Editing an antibody Fv against a DUF433 protein

The target is a DUF433 domain-containing protein from Trichocoleus: MTEIRELLNQYTELSLEVTGKVRVFKGTLVSAWFVLTLIEVGWSQEDIAKNYTSIQPEAIAALYEWCENQQNLKHALDVLRQGN

The starting Fv, numbered sequentially along each chain, is: VH: EVQLVESGGGLVQPGGSLRLSCAASGFTVSSGNIHWVRQAPGKGLEWVARINAKFGSIRYADSVKGRFTISADTSKNTAYLQMNSLRAEDTAVYYCAKINTEDKPLALDVWGQGTLVTVSS VL: DIQMTQSPSSLSASVGDRVTITCRASQDISQYGEDLLAWYQQKPGKAPKLLIYWASSLYSGVPSRFSGSGSGTDFTLTISSLQPEDFATYYCQQLDGGIITFGQGTKVEIK

A model of the two together, with the target as the first chain:
Amino acid sequence: MTEIRELLNQYTELSLEVTGKVRVFKGTLVSAWFVLTLIEVGWSQEDIAKNYTSIQPEAIAALYEWCENQQNLKHALDVLRQGN
Amino acid sequence: EVQLVESGGGLVQPGGSLRLSCAASGFTVSSGNIHWVRQAPGKGLEWVARINAKFGSIRYADSVKGRFTISADTSKNTAYLQMNSLRAEDTAVYYCAKINTEDKPLALDVWGQGTLVTVSS
Amino acid sequence: DIQMTQSPSSLSASVGDRVTITCRASQDISQYGEDLLAWYQQKPGKAPKLLIYWASSLYSGVPSRFSGSGSGTDFTLTISSLQPEDFATYYCQQLDGGIITFGQGTKVEIK
């Protein structure tokens, strides 16, 4: 079982540059929460990768596939709100 | 051609319940998002709820949380809005709509014709 | 929660006029350089129709006299030469965190 926390630890980090501590993809200022909301509203993996090129494509793929396999996008959002 | 058709509206007393249906054709409910938007007589548009059946994601407006339930039956290609504990301020035309899929999703590109819900003694 | 305020609430205009409607967000709605804003047209007794998305992108089939502009908190819908079929109510819409918010609407009436 791949837990969402393990995936987030691999591809994301806490940023102090954004108001409040926000988890962002490593090497970027793009929040993981924002990308999850794009998946939530129906963005394809391809469209996310094309529009947010600073994010490693494999990070997007891992997150998207996790959401698709677990069918529990709410859990990922809840974990991010807890700051983990 | 994508089409959405609402049904289930009618006259109901305060505290009552109704179930609205949104039947989709030319579009698979499990592949995208269905939204409910309402409009009280003479008033503006108010977003109510959204379901993404593919990812199991549901959102509600604060005004309806705890009273309304959005769901989908993918075998019937239909979304539903179960409305309980209805109040006079829930009186509106209820539209279902889908989010655009031909480009980056943001906006509601196909709407049904609407179904009227009247909550009155 | 983001509030969307349209201005004016109503206006009267003649066929051929240039019409401008504004939509102001209570906070910056740009998401990493993208403005998640749409415009709709609604005629009485009809469902809304999408006109503009991504602040300035014209939806398929919409006449080129419609255009959108703006960023951040201030957005504008412009009708360059008003036609008889353009008398309607116009709404802006934002998307944030999977939640949609509409402006209160702007009614464009015949003078």

All structures and binding effects described here come from computational prediction, not from laboratory measurement.

The first candidate makes the edit VH K104->G in the starting design, our initial template, and is predicted to bind more weakly. This CDR-H3 lysine rests against target W43 and N51 and hydrogen bonds to N51. Glycine has no side chain to do either, though the candidate's pose is too uncertain to interpret.

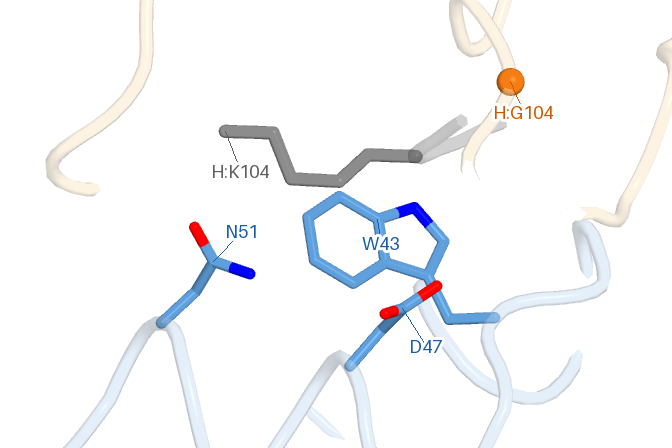
VH K104->G laid onto the template's pose, with the old side chain gray, the new residue orange, and target W43, D47 and N51 blue. Each close-up shows one of several predicted models, with close polar atoms joined by dashes; only those that persist from model to model count as bonds in the text.

With VH L106->M + VL Y32->N + VL E34->Q, computed binding goes up, and this candidate becomes the template. VH M106 settles against target T37, L38, V41 and W43, where leucine had no stable contact. VL N32 keeps target V30 and F34 but gives up L29, S31 and Y52, while VL Q34 stays peripheral. The new hydrophobic packing may explain the gain, but the pose also shifts and no edit is isolated.

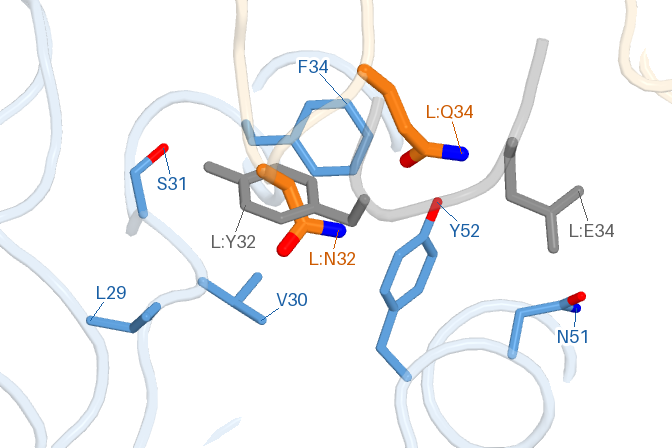
VL Y32->N + VL E34->Q near target L29, V30, S31, F34 and Y52.

Made on the new template, VH K104->G is computed to be strongly unfavorable. Here the lysine lies along target W43 and forms a salt bridge with D47, whereas glycine only grazes W43. Both the long aliphatic stem and the positive tip probably contribute.

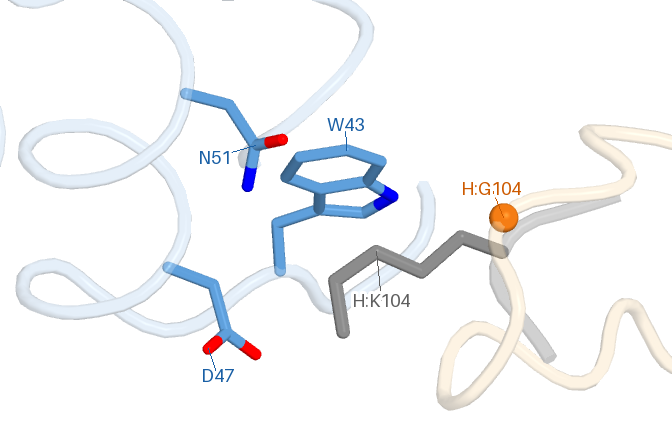
VH K104->G beside target W43, D47 and N51.

VL Q31->Y leaves computed binding about the same. Like glutamine, the tyrosine in CDR-L1 contacts target F34, and it adds packing with K21 and W33 and a hydrogen bond to W33. The extra contacts bring no clear benefit, and the edit is not kept.

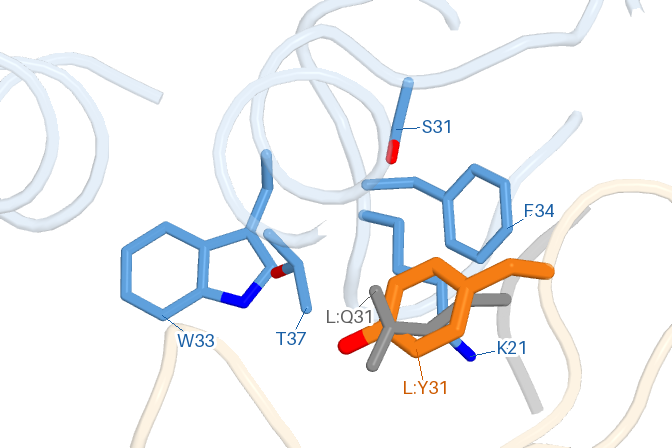
VL Q31->Y with target K21, W33 and F34.

VH S31->T is computed to be roughly neutral. Either residue at this CDR-H1 position merely brushes target G42, so the added methyl group seems to have little to engage. The template stays.

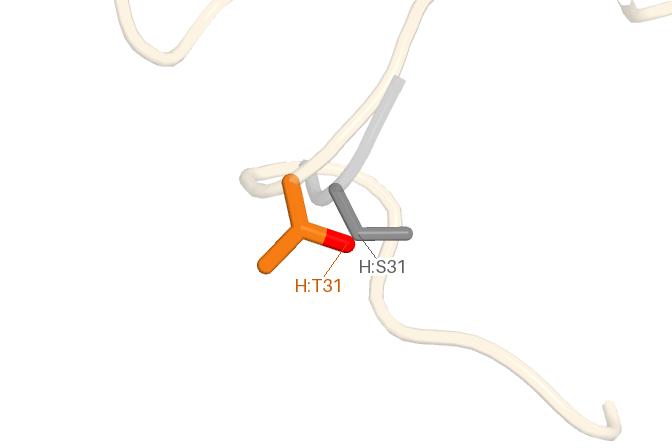
VH S31->T, with no target residue near enough to draw.

The candidate VH N33->D + VH F55->I + VH I58->V is predicted to bind more weakly. In CDR-H2, VH F55 nestles among target I39, Y64, C67, E68 and L73, and isoleucine retains only E68. VH D33 loses the hydrogen bond to target E40 and puts a negative charge near that glutamate, while VH position 58 stays marginal. Lost packing and repulsion are both plausible causes.

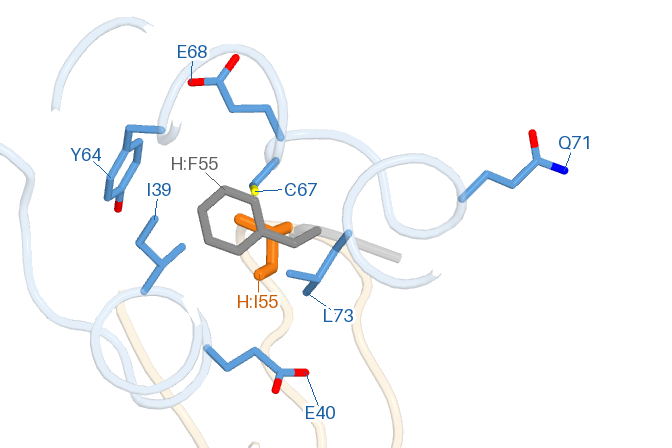
VH F55->I among target I39, Y64, C67, E68 and L73.

Computed binding goes down with VH S57->H. Histidine preserves serine's contacts with target E40 and L73 and also reaches C67 and Q70. However, VH K54 loses its salt bridge to target E68, and VH F55 its backbone hydrogen bonds to target N72 and L73. The larger ring appears to make its contacts at its neighbors' expense.

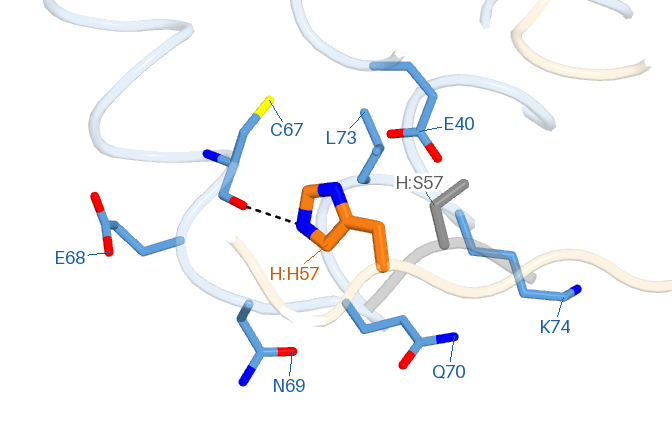
VH S57->H near target E40, C67, Q70 and L73.

VH S31->G + VH N33->S + VL G97->E is computed to be unfavorable. In CDR-L3, the glycine's backbone hydrogen bond to target T37 gives way to glutamate packing on W33 and pairing with R81, and neighboring VL D96 loses its hold on target W33. VH S33 bonds to the backbone of target E40, and VH G31 remains at the fringe. Disturbance of CDR-L3 may be the cost, but this candidate cannot separate the edits.

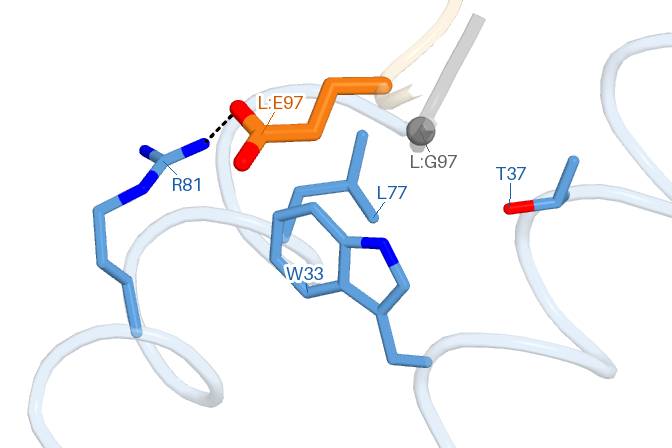
VL G97->E with target W33, T37 and R81.

For VH N33->W + VH R59->M + VL I99->W, computed binding goes down sharply. In the template, VH N33 sits against target E40 and V41, VH R59 forms a salt bridge with target D78, and VL I99 hardly reaches the target. The candidate has no reliable pose, so crowding by the tryptophans and loss of the charge pair remain conjectures.

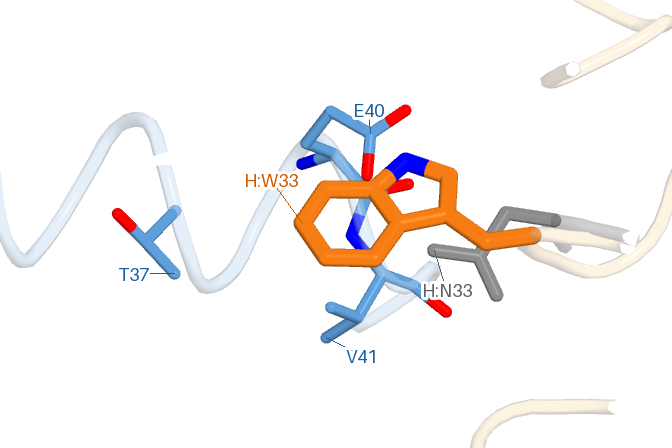
VH N33->W laid onto the template's pose, beside target T37, E40 and V41.

VH N33->S alone is predicted to bind more tightly and gives the new template. Asparagine hydrogen bonds to target E40 and leans on V41. Serine bonds to both the side chain and backbone of E40, and its own backbone bonds to that of V41. VH T101 also gains contact with target V41, suggesting that the smaller residue allows a closer fit. The earlier setback with this serine therefore probably arose from its companion edits.

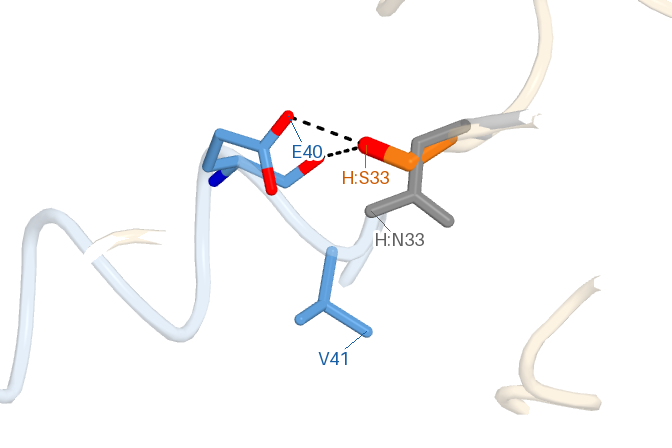
VH N33->S next to target E40 and V41.

VH S31->K + VL L95->I + VL G98->L is computed to be highly unfavorable. VL L98 gains packing on target W33, but VL I95 nearly loses target V41, and VH K31 stays at the edge. VH S33 also loses its hydrogen bonds to target E40. Reshaping CDR-L3 may unsettle the wider interface, although no single edit can be blamed.

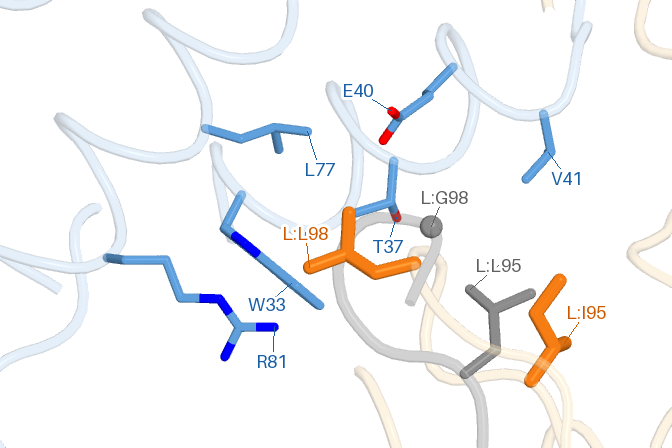
VL G98->L + VL L95->I near target W33, T37, E40 and V41.

The candidate VH F55->T + VH R59->Y + VL Q31->L is predicted to bind far more weakly. Of the phenylalanine's partners, threonine keeps only target L73. VH Y59 trades the salt bridge with target D78 for contact with L77, while VL L31 keeps target F34 and adds W33. Removing the VH F55 ring is a likely contributor, though it is not tested alone here.

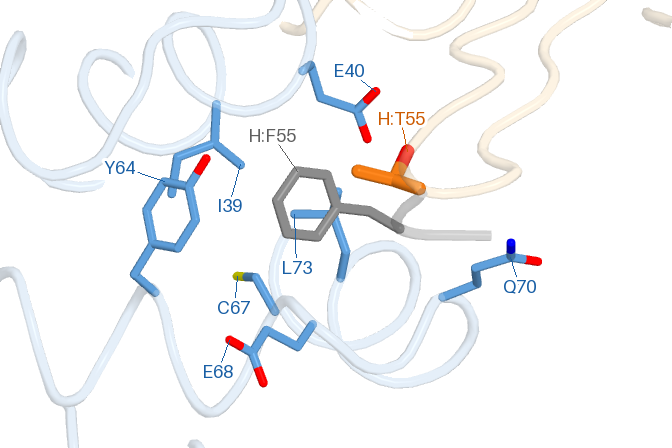
VH F55->T among target I39, Y64, C67, E68 and L73.

With VL D96->L, computed binding goes down steeply. Leucine still lies against target W33 but cannot accept the hydrogen bond that aspartate does, and VH S33 and VH F55 lose hydrogen bonds too. The indole NH of tryptophan is a donor, so a polar partner may position the Fv in a way that packing alone cannot.

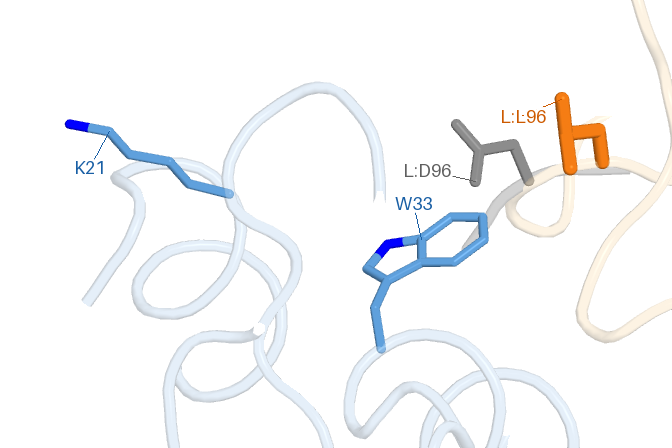
VL D96->L beside target K21 and W33.

VH F55->L is computed to be very unfavorable. Leucine holds target I39 and E68 but loses Y64, C67 and L73, along with the backbone bonds to N72 and L73. This edit isolates the position and suggests that hydrophobicity is not enough: the site seems to need the reach and flat face of the ring.

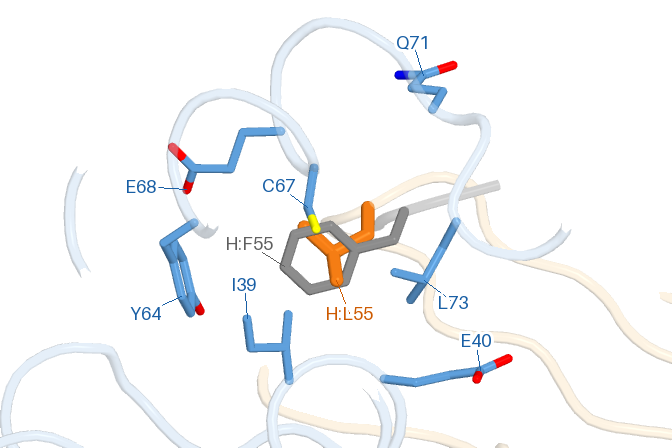
VH F55->L with target I39, Y64, C67, E68 and L73.

A candidate carrying VL Q31->G is predicted to bind much more weakly. The glutamine's contact with target F34 disappears, VH M106 leaves target W43, and VH S33 no longer bonds to target E40. Since tyrosine is tolerated here, having a side chain against F34 may matter more than its identity.

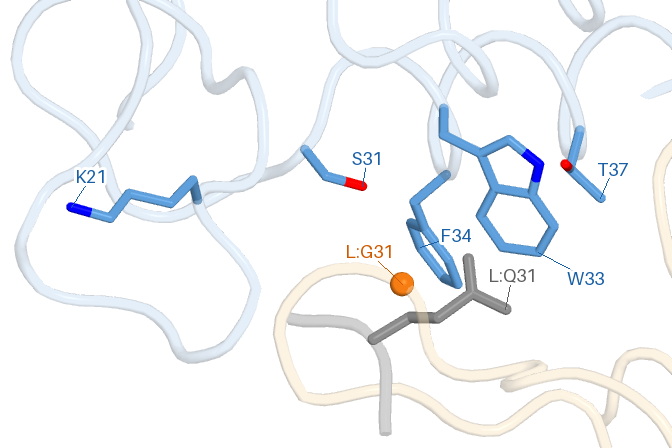
VL Q31->G near target W33 and F34.

VH K54->N + VH S57->H + VL G97->L sends computed binding far down. VH N54 keeps the hydrogen bond to target Y64 but lacks the salt bridge to E68. VH H57 again reaches target C67 and Q70, and VL L97 adds target W33, L36 and L77, yet VH S33 and VH F55 shed hydrogen bonds. The added packing apparently cannot repay the polar losses, though each edit's share is unknown.

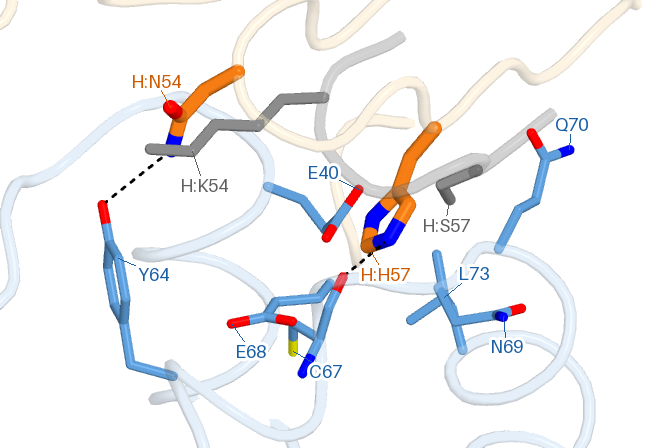
VH S57->H + VH K54->N with target E40, Y64, C67, E68 and Q70.

VH I99->W is computed to be strongly unfavorable. This CDR-H3 isoleucine rests on target V41. Tryptophan reaches W43 as well, but the pose moves and VH S33 loses its bonds to target E40. The bulky ring probably disrupts the close fit around V41.

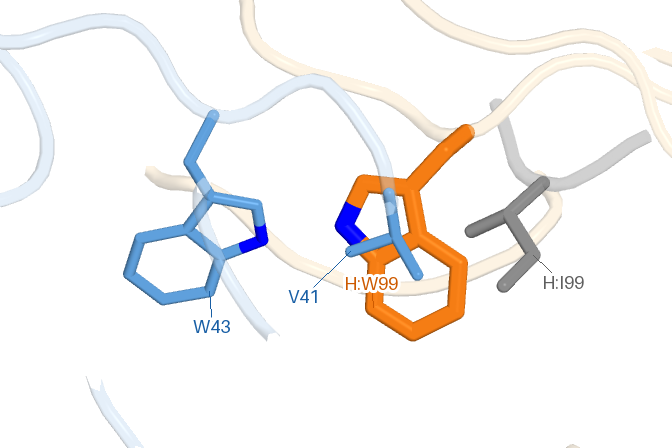
VH I99->W beside target V41 and W43.

The best design carries VH N33->S + VH L106->M + VL Y32->N + VL E34->Q. It is predicted to bind far more tightly than the start, with moderate confidence in the modelled interface. Its sequence is: VH: EVQLVESGGGLVQPGGSLRLSCAASGFTVSSGSIHWVRQAPGKGLEWVARINAKFGSIRYADSVKGRFTISADTSKNTAYLQMNSLRAEDTAVYYCAKINTEDKPMALDVWGQGTLVTVSS VL: DIQMTQSPSSLSASVGDRVTITCRASQDISQNGQDLLAWYQQKPGKAPKLLIYWASSLYSGVPSRFSGSGSGTDFTLTISSLQPEDFATYYCQQLDGGIITFGQGTKVEIK

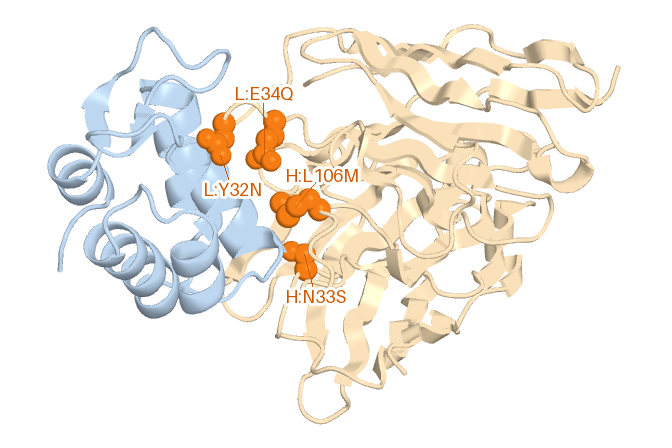
The whole final complex, with the target pale blue, the binder pale orange, and side chains that differ from the start as orange spheres.

The predictions favor a close fit around target E40, V41 and W43. A small hydrogen-bonding serine suits VH 33, while VH R50 pairs with target E40. VH I99, VH M106 and VL L95 supply aliphatic packing on target V41, although the methionine is only tested together with VL N32 and VL Q34. A long, positive side chain at VH 104 spans target W43 and D47.

Around that center, the predictions favor phenylalanine at VH 55 against target I39, Y64 and L73, a small residue at VH 57, and probably lysine at VH 54 for target E68. They also favor a hydrogen bond acceptor at VL 96 for target W33 and a side chain at VL 31 that reaches target F34. They disfavor glycine at VH 104 or VL 31, leucine at VH 55 or VL 96, and added bulk at VH 57 or VH 99, where new contacts come at the expense of existing hydrogen bonds.